Changes to a minibinder against a Pseudomonas antitoxin Xre-like protein

The target is an antitoxin Xre-like helix-turn-helix domain-containing protein from Pseudomonas.

Target sequence: MATLATVRPARDLSKEQGVTGLRAALNILDKWQASSEQACRILRISRSTYTRARQRDPAWSVGLDTDQLQRISMVLNIHAALRLLFDNPDNVYGFPAMANHNAFFNGRAPLEIMAQGDMISLYETYRRIDALRGAQW

Starting binder sequence: QIFIDPFVLVLLLTDDEEIRNLLADLVVKFFRSSSSSSSSSTRRFRIQGYNIKVVVDDDGDVEQEARDDDGDRVFRKRFFRRR

In silico complex, binder last:
């Protein structure tokens, strides 16, 4: 008989860890030069949450739902993929804001597609960037 | 599904000091919440084709090592907590 939760990896995060993830994602979005409006659409957070998270008050916290946590994770995953793809930080942080003529992006910047606000646009952007690593390899 | 994985991966790969500090603190707290406090711990992750070993020692210092499927070390990083 399989033992229940006691052997499951402790990979789930607390609310405090979720807020830390939110702040990391917002830092990444800032380095991509996302506007506050774009960042809020990408993460599905309110303007109030955006402002409070950026104030870095250690006593502040917020509950994030599963969809918001997945969006935060996707922003982190895209950053990691870009770090693996490019040596130069100017390319790592510049790529999302640059118009891209790959068929999926079709002349739009990846950041514009991410900011459409739906999870599929965000996920497909991740997949296409991650695929560039495979093509180079 | 596994939320900690992106944090472990970004901690290994990011060049941004603020992101590193945030994620190192998060990883230390995560390790210590599932084991006795003040003890060293090691955990292994499989993320995006890398096998990543993370060690958090008693002082809260973090060491990460990533190996590919052939066992070759492709990344190594050590992060010391403030003070």
């Amino acid at each position: 008989m399989a033992t229940l939760a006691t052997v499951r990896p402790a990979r789930d995060l607390s609310k405090e860890q979720g807020v830390t993830g939110l702040r990391a994602a917002l830092n990444i979005l800032d380095k991509w030069q996302a506007s506050s409006e774009q960042a809020c659409r990408i993460l599905r957070i309110s303007r109030s949450t955006y402002t409070r998270a950026r104030q870095r008050d250690p006593a502040w916290s917020v509950g994030l739902d599963t969809d918001q946590l997945q969006r935060i994770s996707m922003v982190l995953n895209i950053h990691a993929a870009l770090r693996l793809l490019f040596d130069n930080p100017d390319n790592v942080y510049g790529f999302p804001a640059m118009a891209n003529h790959n068929a999926f992006f079709n002349g739009r910047a990846p950041l514009e597609i991410m900011a459409q606000g739906d999870m599929i646009s965000l996920y497909e952007t991740y997949r296409r960037i991650d695929a560039l690593r495979g093509a180079q390899w | 599904q596994i939320f900690i994985d992106p944090f472990v991966l970004v901690l290994l790969l990011t060049d941004d000091e603020e992101i590193r500090n945030l994620l190192a603190d998060l990883v230390v707290k995560f390790f210590r919440s599932s084991s006795s406090s003040s003890s060293s711990s090691t955990r292994r992750f499989r993320i995006q084709g890398y096998n990543i070993k993370v060690v958090v020692d008693d002082d809260g210092d973090v060491e990460q090592e990533a190996r590919d499927d052939d066992g070759d070390r492709v990344f190594r990083k050590r992060f010391f907590r403030r003070r």

All structures and binding outcomes here are computed predictions, not laboratory measurements.

1. The first candidate changes the binder's aspartate 15 to lysine, glutamate 18 to phenylalanine and leucine 22 to glutamate. Predicted binding is greatly reduced. In the starting design, Asp15 hydrogen-bonds to target Tyr93 beside Arg83, Glu18 pairs with target Arg56 and hydrogen-bonds to Asn27, and Leu22 rests on target Thr20, Arg23 and Ala24. The candidate cannot be placed reliably, perhaps because two acids facing arginines are lost.

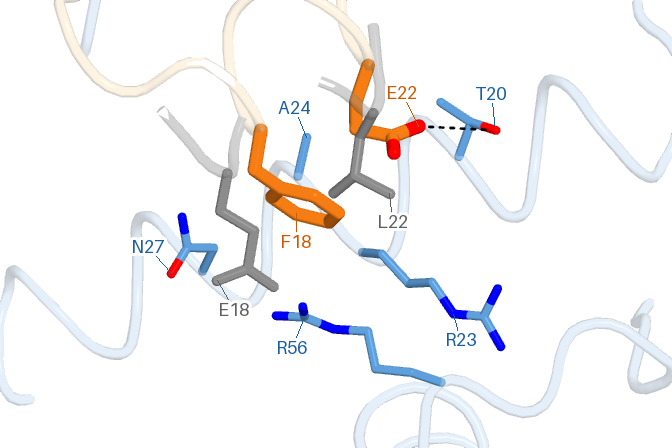
Binder leucine 22 to glutamate and glutamate 18 to phenylalanine near target Arg23, Asn27 and Arg56, with old side chains gray, new ones orange and target residues blue. Here and below, any dashes link polar atoms that lie close in one sampled model; some don't hold up in repeat predictions, and the text doesn't count them.

2. Changing proline 6 to alanine, lysine 29 to methionine and phenylalanine 45 to aspartate is strongly disfavored by the calculation. Binder Pro6 lies against target Ser73, Leu76 and Asn77, and Lys29 forms a salt bridge with target Glu16. Phe45 has no lasting target contact, though a charge in its strand might disturb the fold. No dependable complex emerges, and the cause is unresolved.

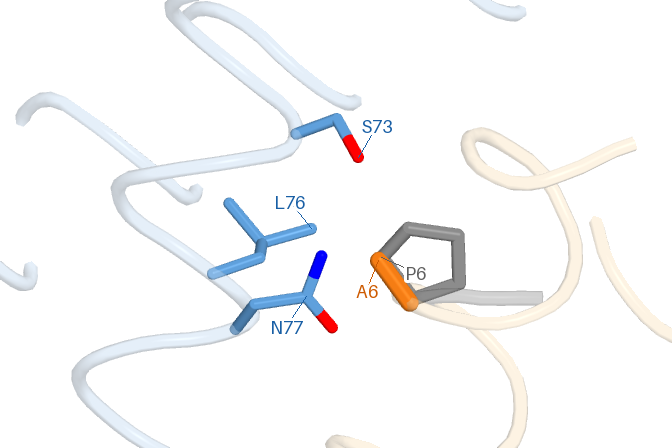
Proline 6 to alanine, beside target Ser73, Leu76 and Asn77.

3. Aspartate 16 to glutamate makes the candidate far less likely to bind, by the model. Binder Asp16 forms a salt bridge from a loop to target Lys31, whereas the glutamate version finds no convincing position on the target. Since the charge is preserved, side-chain length or loop geometry probably matters.

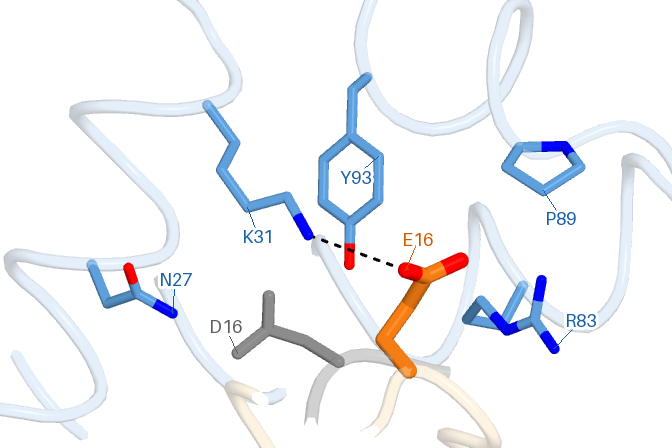
Aspartate 16 to glutamate, with target Asn27, Lys31 and Arg83.

4. With isoleucine 2 to tyrosine, proline 6 to serine and serine 34 to glutamine, the candidate is expected to be a stronger binder. Ser6, in the binder's first helix, stays against target Ser73 and Leu76 and adds a hydrogen bond to Asn77, which proline's side chain cannot make. Position 2 exchanges a glancing contact with target Arg11 for one with Ser73, and position 34 stays off the interface. The new bond is a plausible explanation, but no change is isolated. All three enter the running best.

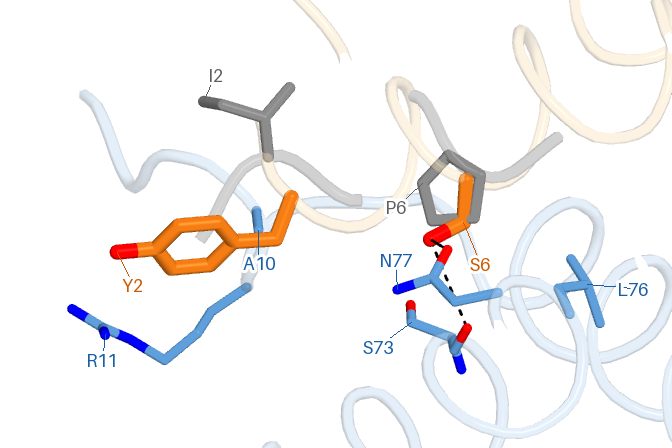
Proline 6 to serine and isoleucine 2 to tyrosine, near target Arg11, Ser73 and Asn77.

5. Glutamine 1 to tryptophan, leucine 13 to tyrosine and aspartate 15 to arginine are together predicted to be highly deleterious. Binder Gln1 has no regular partner, but Leu13 sits against target Ala80 and Leu84, and its backbone hydrogen-bonds to Arg83. The model cannot settle on a complex. Tyrosine may suit this nonpolar patch poorly, and binder Arg15 could repel target Arg83.

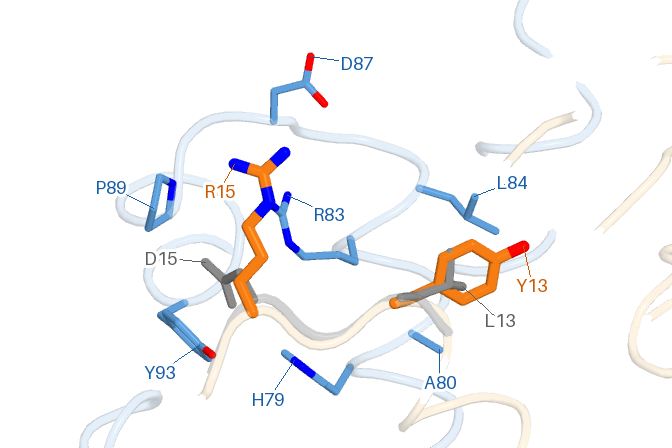
Leucine 13 to tyrosine and aspartate 15 to arginine, near target Ala80, Arg83, Leu84 and Tyr93.

6. Phenylalanine 30 to tyrosine leaves predicted binding essentially unchanged. Either ring, on the binder's second helix, only brushes target Gln17, so the hydroxyl seems to add little. Phenylalanine stays.

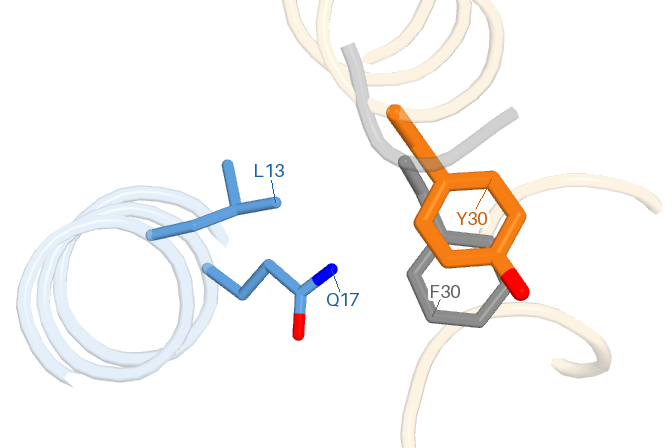
Phenylalanine 30 to tyrosine, beside target Leu13 and Gln17.

7. A candidate with aspartate 15 to tyrosine, leucine 26 to aspartate and phenylalanine 30 to arginine is expected to be a much weaker binder. It gives up the acid beside target Arg83 and Tyr93, and puts a charge where binder Leu26 covers target Gln17 and Thr20. Its placement is too uncertain to show new contacts. Every replacement of Asp15 has fared badly in the model, though always alongside other changes.

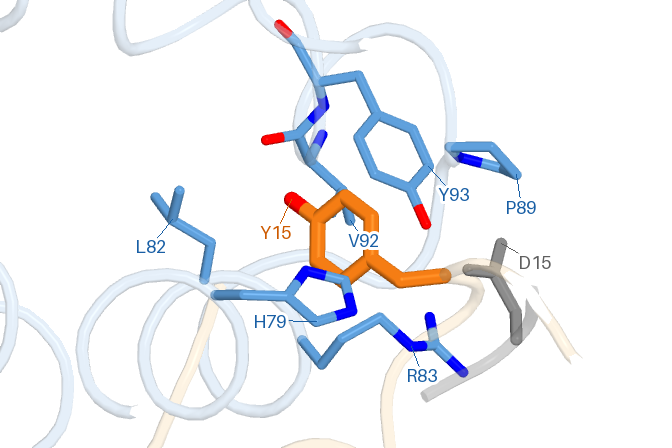
Aspartate 15 to tyrosine, overlaid on the earlier design's pose near target Arg83 and Tyr93.

8. Lysine 29 to serine is favored by the calculation. This position in the binder's second helix trades its salt bridge with target Glu16 for a hydrogen bond to Gln17. Binder Phe30 now also rests on Gln17, and Phe7 reaches target Ile72. The short side chain may let the helices settle closer, outweighing the lost charge pair. Ser29 joins the running best.

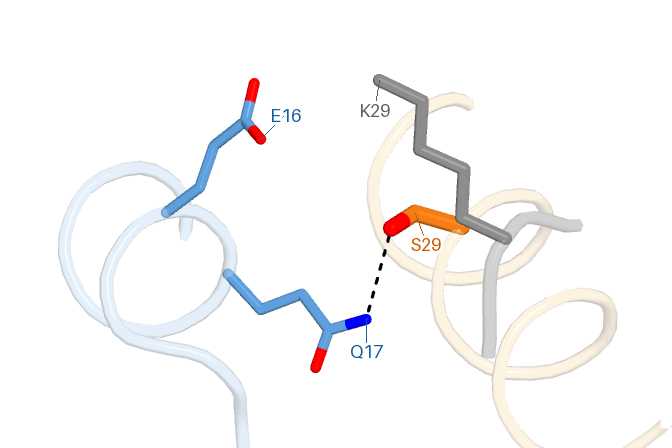
Lysine 29 to serine, beside target Glu16 and Gln17.

9. Glutamine 48 to methionine is predicted to be neutral. This binder loop residue swaps a hydrogen bond to target Tyr126 for packing against it, while Ser6 gains a hydrogen bond to target Ser73. Polar and nonpolar contact with Tyr126 appear to serve about equally, and glutamine is retained.

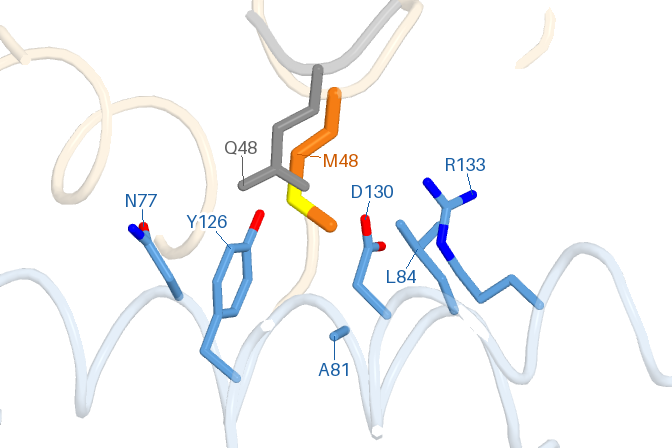
Glutamine 48 to methionine, near target Tyr126, Asp130 and Arg133.

10. When glutamine 48 to methionine is combined with isoleucine 47 to histidine and aspartate 72 to asparagine, predicted binding is about the same as for the running best. Binder His47 gains a hydrogen bond to target Asn77. Met48 spreads over target Asn77, Ala80, Ala81 and Tyr126, with a backbone hydrogen bond to Arg133, and binder position 72 remains uninvolved. Ser6 bonds to target Ser73 but leaves Leu76. The contacts do not explain the lack of benefit, and no change is kept.

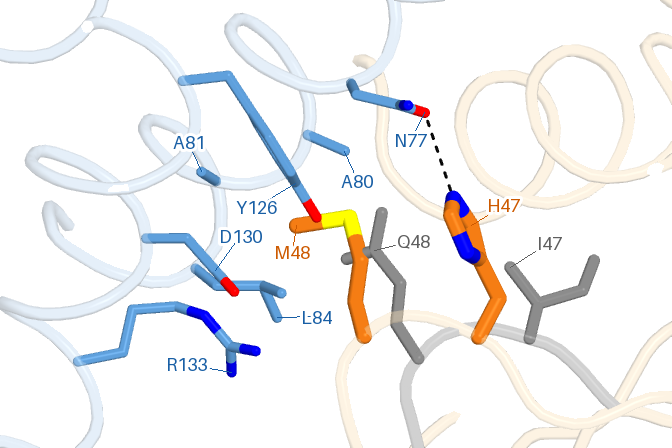
Glutamine 48 to methionine and isoleucine 47 to histidine, near target Asn77, Tyr126 and Arg133.

11. Phenylalanine 3 to leucine, valine 10 to alanine and leucine 22 to glutamine are neither favored nor disfavored by the calculation. Binder Leu3 keeps the ring's partners, target Leu13, Leu69 and Gln70, and Ala10 still meets target Leu76. Gln22 leaves target Thr20 and Arg23 but retains Ala24 and hydrogen-bonds to Asn27. These positions seem to allow some latitude, although gains and losses could cancel. The running best stands.

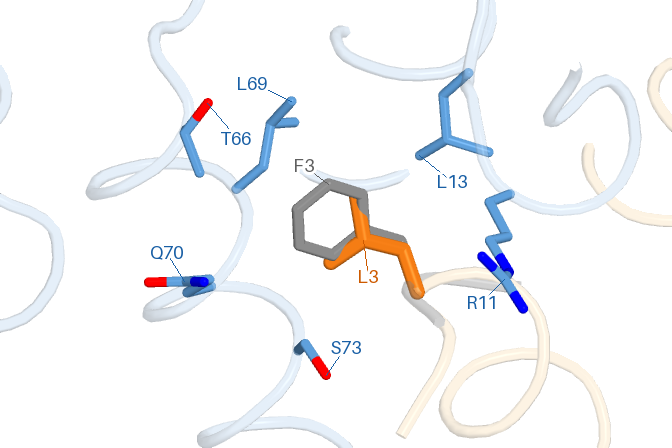
Phenylalanine 3 to leucine, among target Leu13, Leu69 and Gln70.

12. With phenylalanine 3 to histidine, the candidate is about as likely to bind, by the model. Binder His3 remains against target Leu69 and Gln70, loses Leu13 and hydrogen-bonds to Ser73. The polar bond may offset the lost packing. Phe3 is retained.

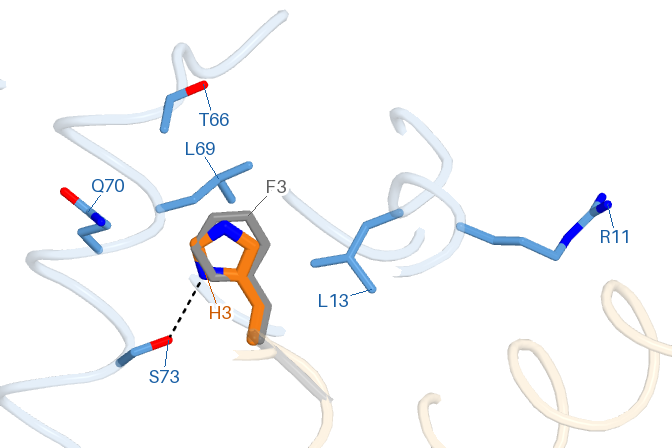
Phenylalanine 3 to histidine, near target Leu69, Gln70 and Ser73.

13. Serine 6 to lysine, leucine 13 to histidine and glutamine 48 to phenylalanine sharply reduce predicted binding. A long, charged side chain replaces the serine bonded to target Asn77, a polar ring replaces the leucine on target Ala80 and Leu84, and the hydrogen bond to target Tyr126 is forfeited. No trustworthy complex results, and any of the three could be responsible.

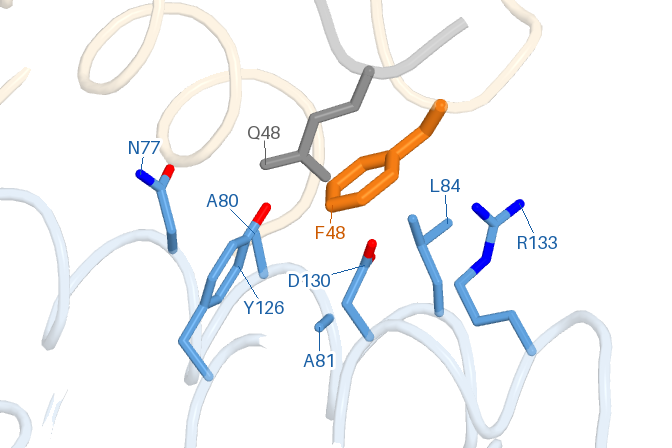
Glutamine 48 to phenylalanine, near target Leu84, Tyr126 and Arg133.

14. Isoleucine 19 to leucine, leucine 26 to glutamine and phenylalanine 75 to tyrosine give a candidate expected to be a far weaker binder. Binder Leu19 keeps target Ile28 but exchanges Asn27 for Ala24. Gln26 adds contact with target Glu16 and a hydrogen bond to Thr20, while Tyr75 stays on target Leu84. The binder shifts, with Phe3 leaving target Leu13 and Gln70 for Gln17, Gly18 and Ile72. Altered packing along the second helix may underlie this move.

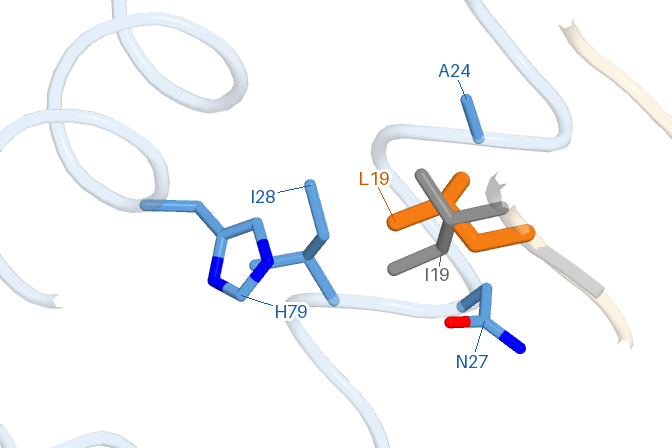
Isoleucine 19 to leucine, beside target Ala24, Asn27 and Ile28.

15. The combination of leucine 13 to glutamine, glutamine 48 to aspartate and phenylalanine 75 to tryptophan is heavily disfavored by the calculation. Binder Gln13 preserves leucine's contacts but brings an amide against nonpolar target Ala80 and Leu84. Asp48 loses the bond to target Tyr126 and pairs with Arg133, yet lies near the like-charged Asp130. Trp75 still meets target Leu84, while Phe7 loses target Ile72. Burial of a polar group and charge repulsion are both possible causes.

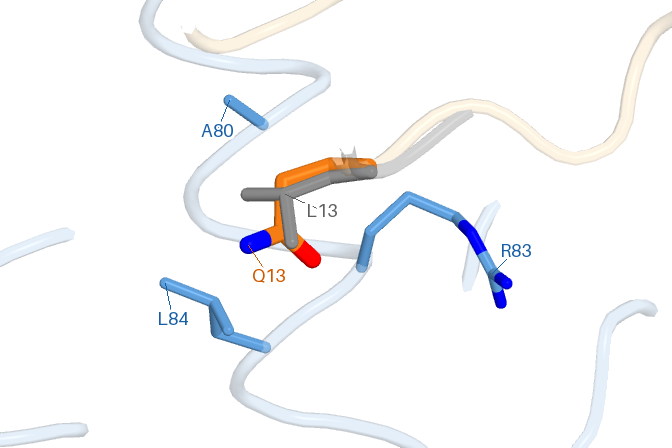
Leucine 13 to glutamine, against target Ala80, Arg83 and Leu84.

16. Phenylalanine 30 to serine is predicted to be deleterious. Binder Phe30 rests on target Leu13 and Gln17, whereas serine merely grazes Gln17. Binder Ser29 also loses its hydrogen bond to Gln17, and Phe7 its contact with target Ile72. As tyrosine was tolerated earlier, a bulky ring probably helps seat this end of the helix.

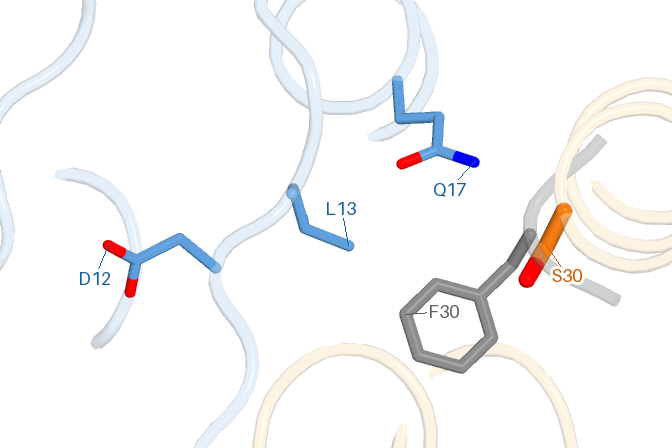
Phenylalanine 30 to serine, near target Leu13 and Gln17.

The best design overall is candidate 8, carrying isoleucine 2 to tyrosine, proline 6 to serine, lysine 29 to serine and serine 34 to glutamine. Its interface is modelled with confidence, and it is expected to be a much stronger binder than the starting design.

Final binder sequence: QYFIDSFVLVLLLTDDEEIRNLLADLVVSFFRSQSSSSSSSTRRFRIQGYNIKVVVDDDGDVEQEARDDDGDRVFRKRFFRRR

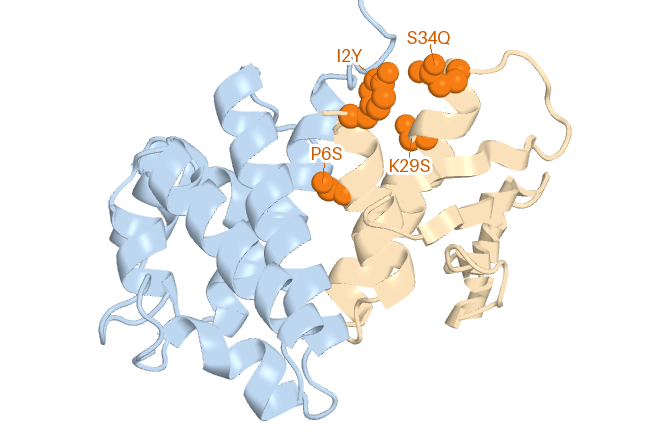
The final complex, with the target pale blue, the binder pale orange and side chains that differ from the start as orange spheres.

Against this target, the predictions favor two helices with largely nonpolar faces. Binder Phe7 and Val10 cover target Leu76, Leu13 covers Ala80 and Leu84, and Ile19, Leu22 and Leu26 follow the target helix from Gln17 to Ile28. The acidic binder residues Asp15, Asp16 and Glu18 meet target Arg83, Lys31 and Arg56, respectively. Small hydrogen-bonding side chains suit binder positions 6 and 29, facing target Asn77 and Gln17, and an aromatic ring suits position 30. Position 3 accepts leucine or histidine, and position 48 methionine, without predicted gain.

The clearest changes to avoid, each tested alone, are lengthening Asp16 to glutamate and shrinking Phe30 to serine. On the weaker evidence of combined changes, the predictions also discourage removing the acids at binder positions 15 and 18, placing polar side chains at 13 or 26, and setting an acid next to target Asp130.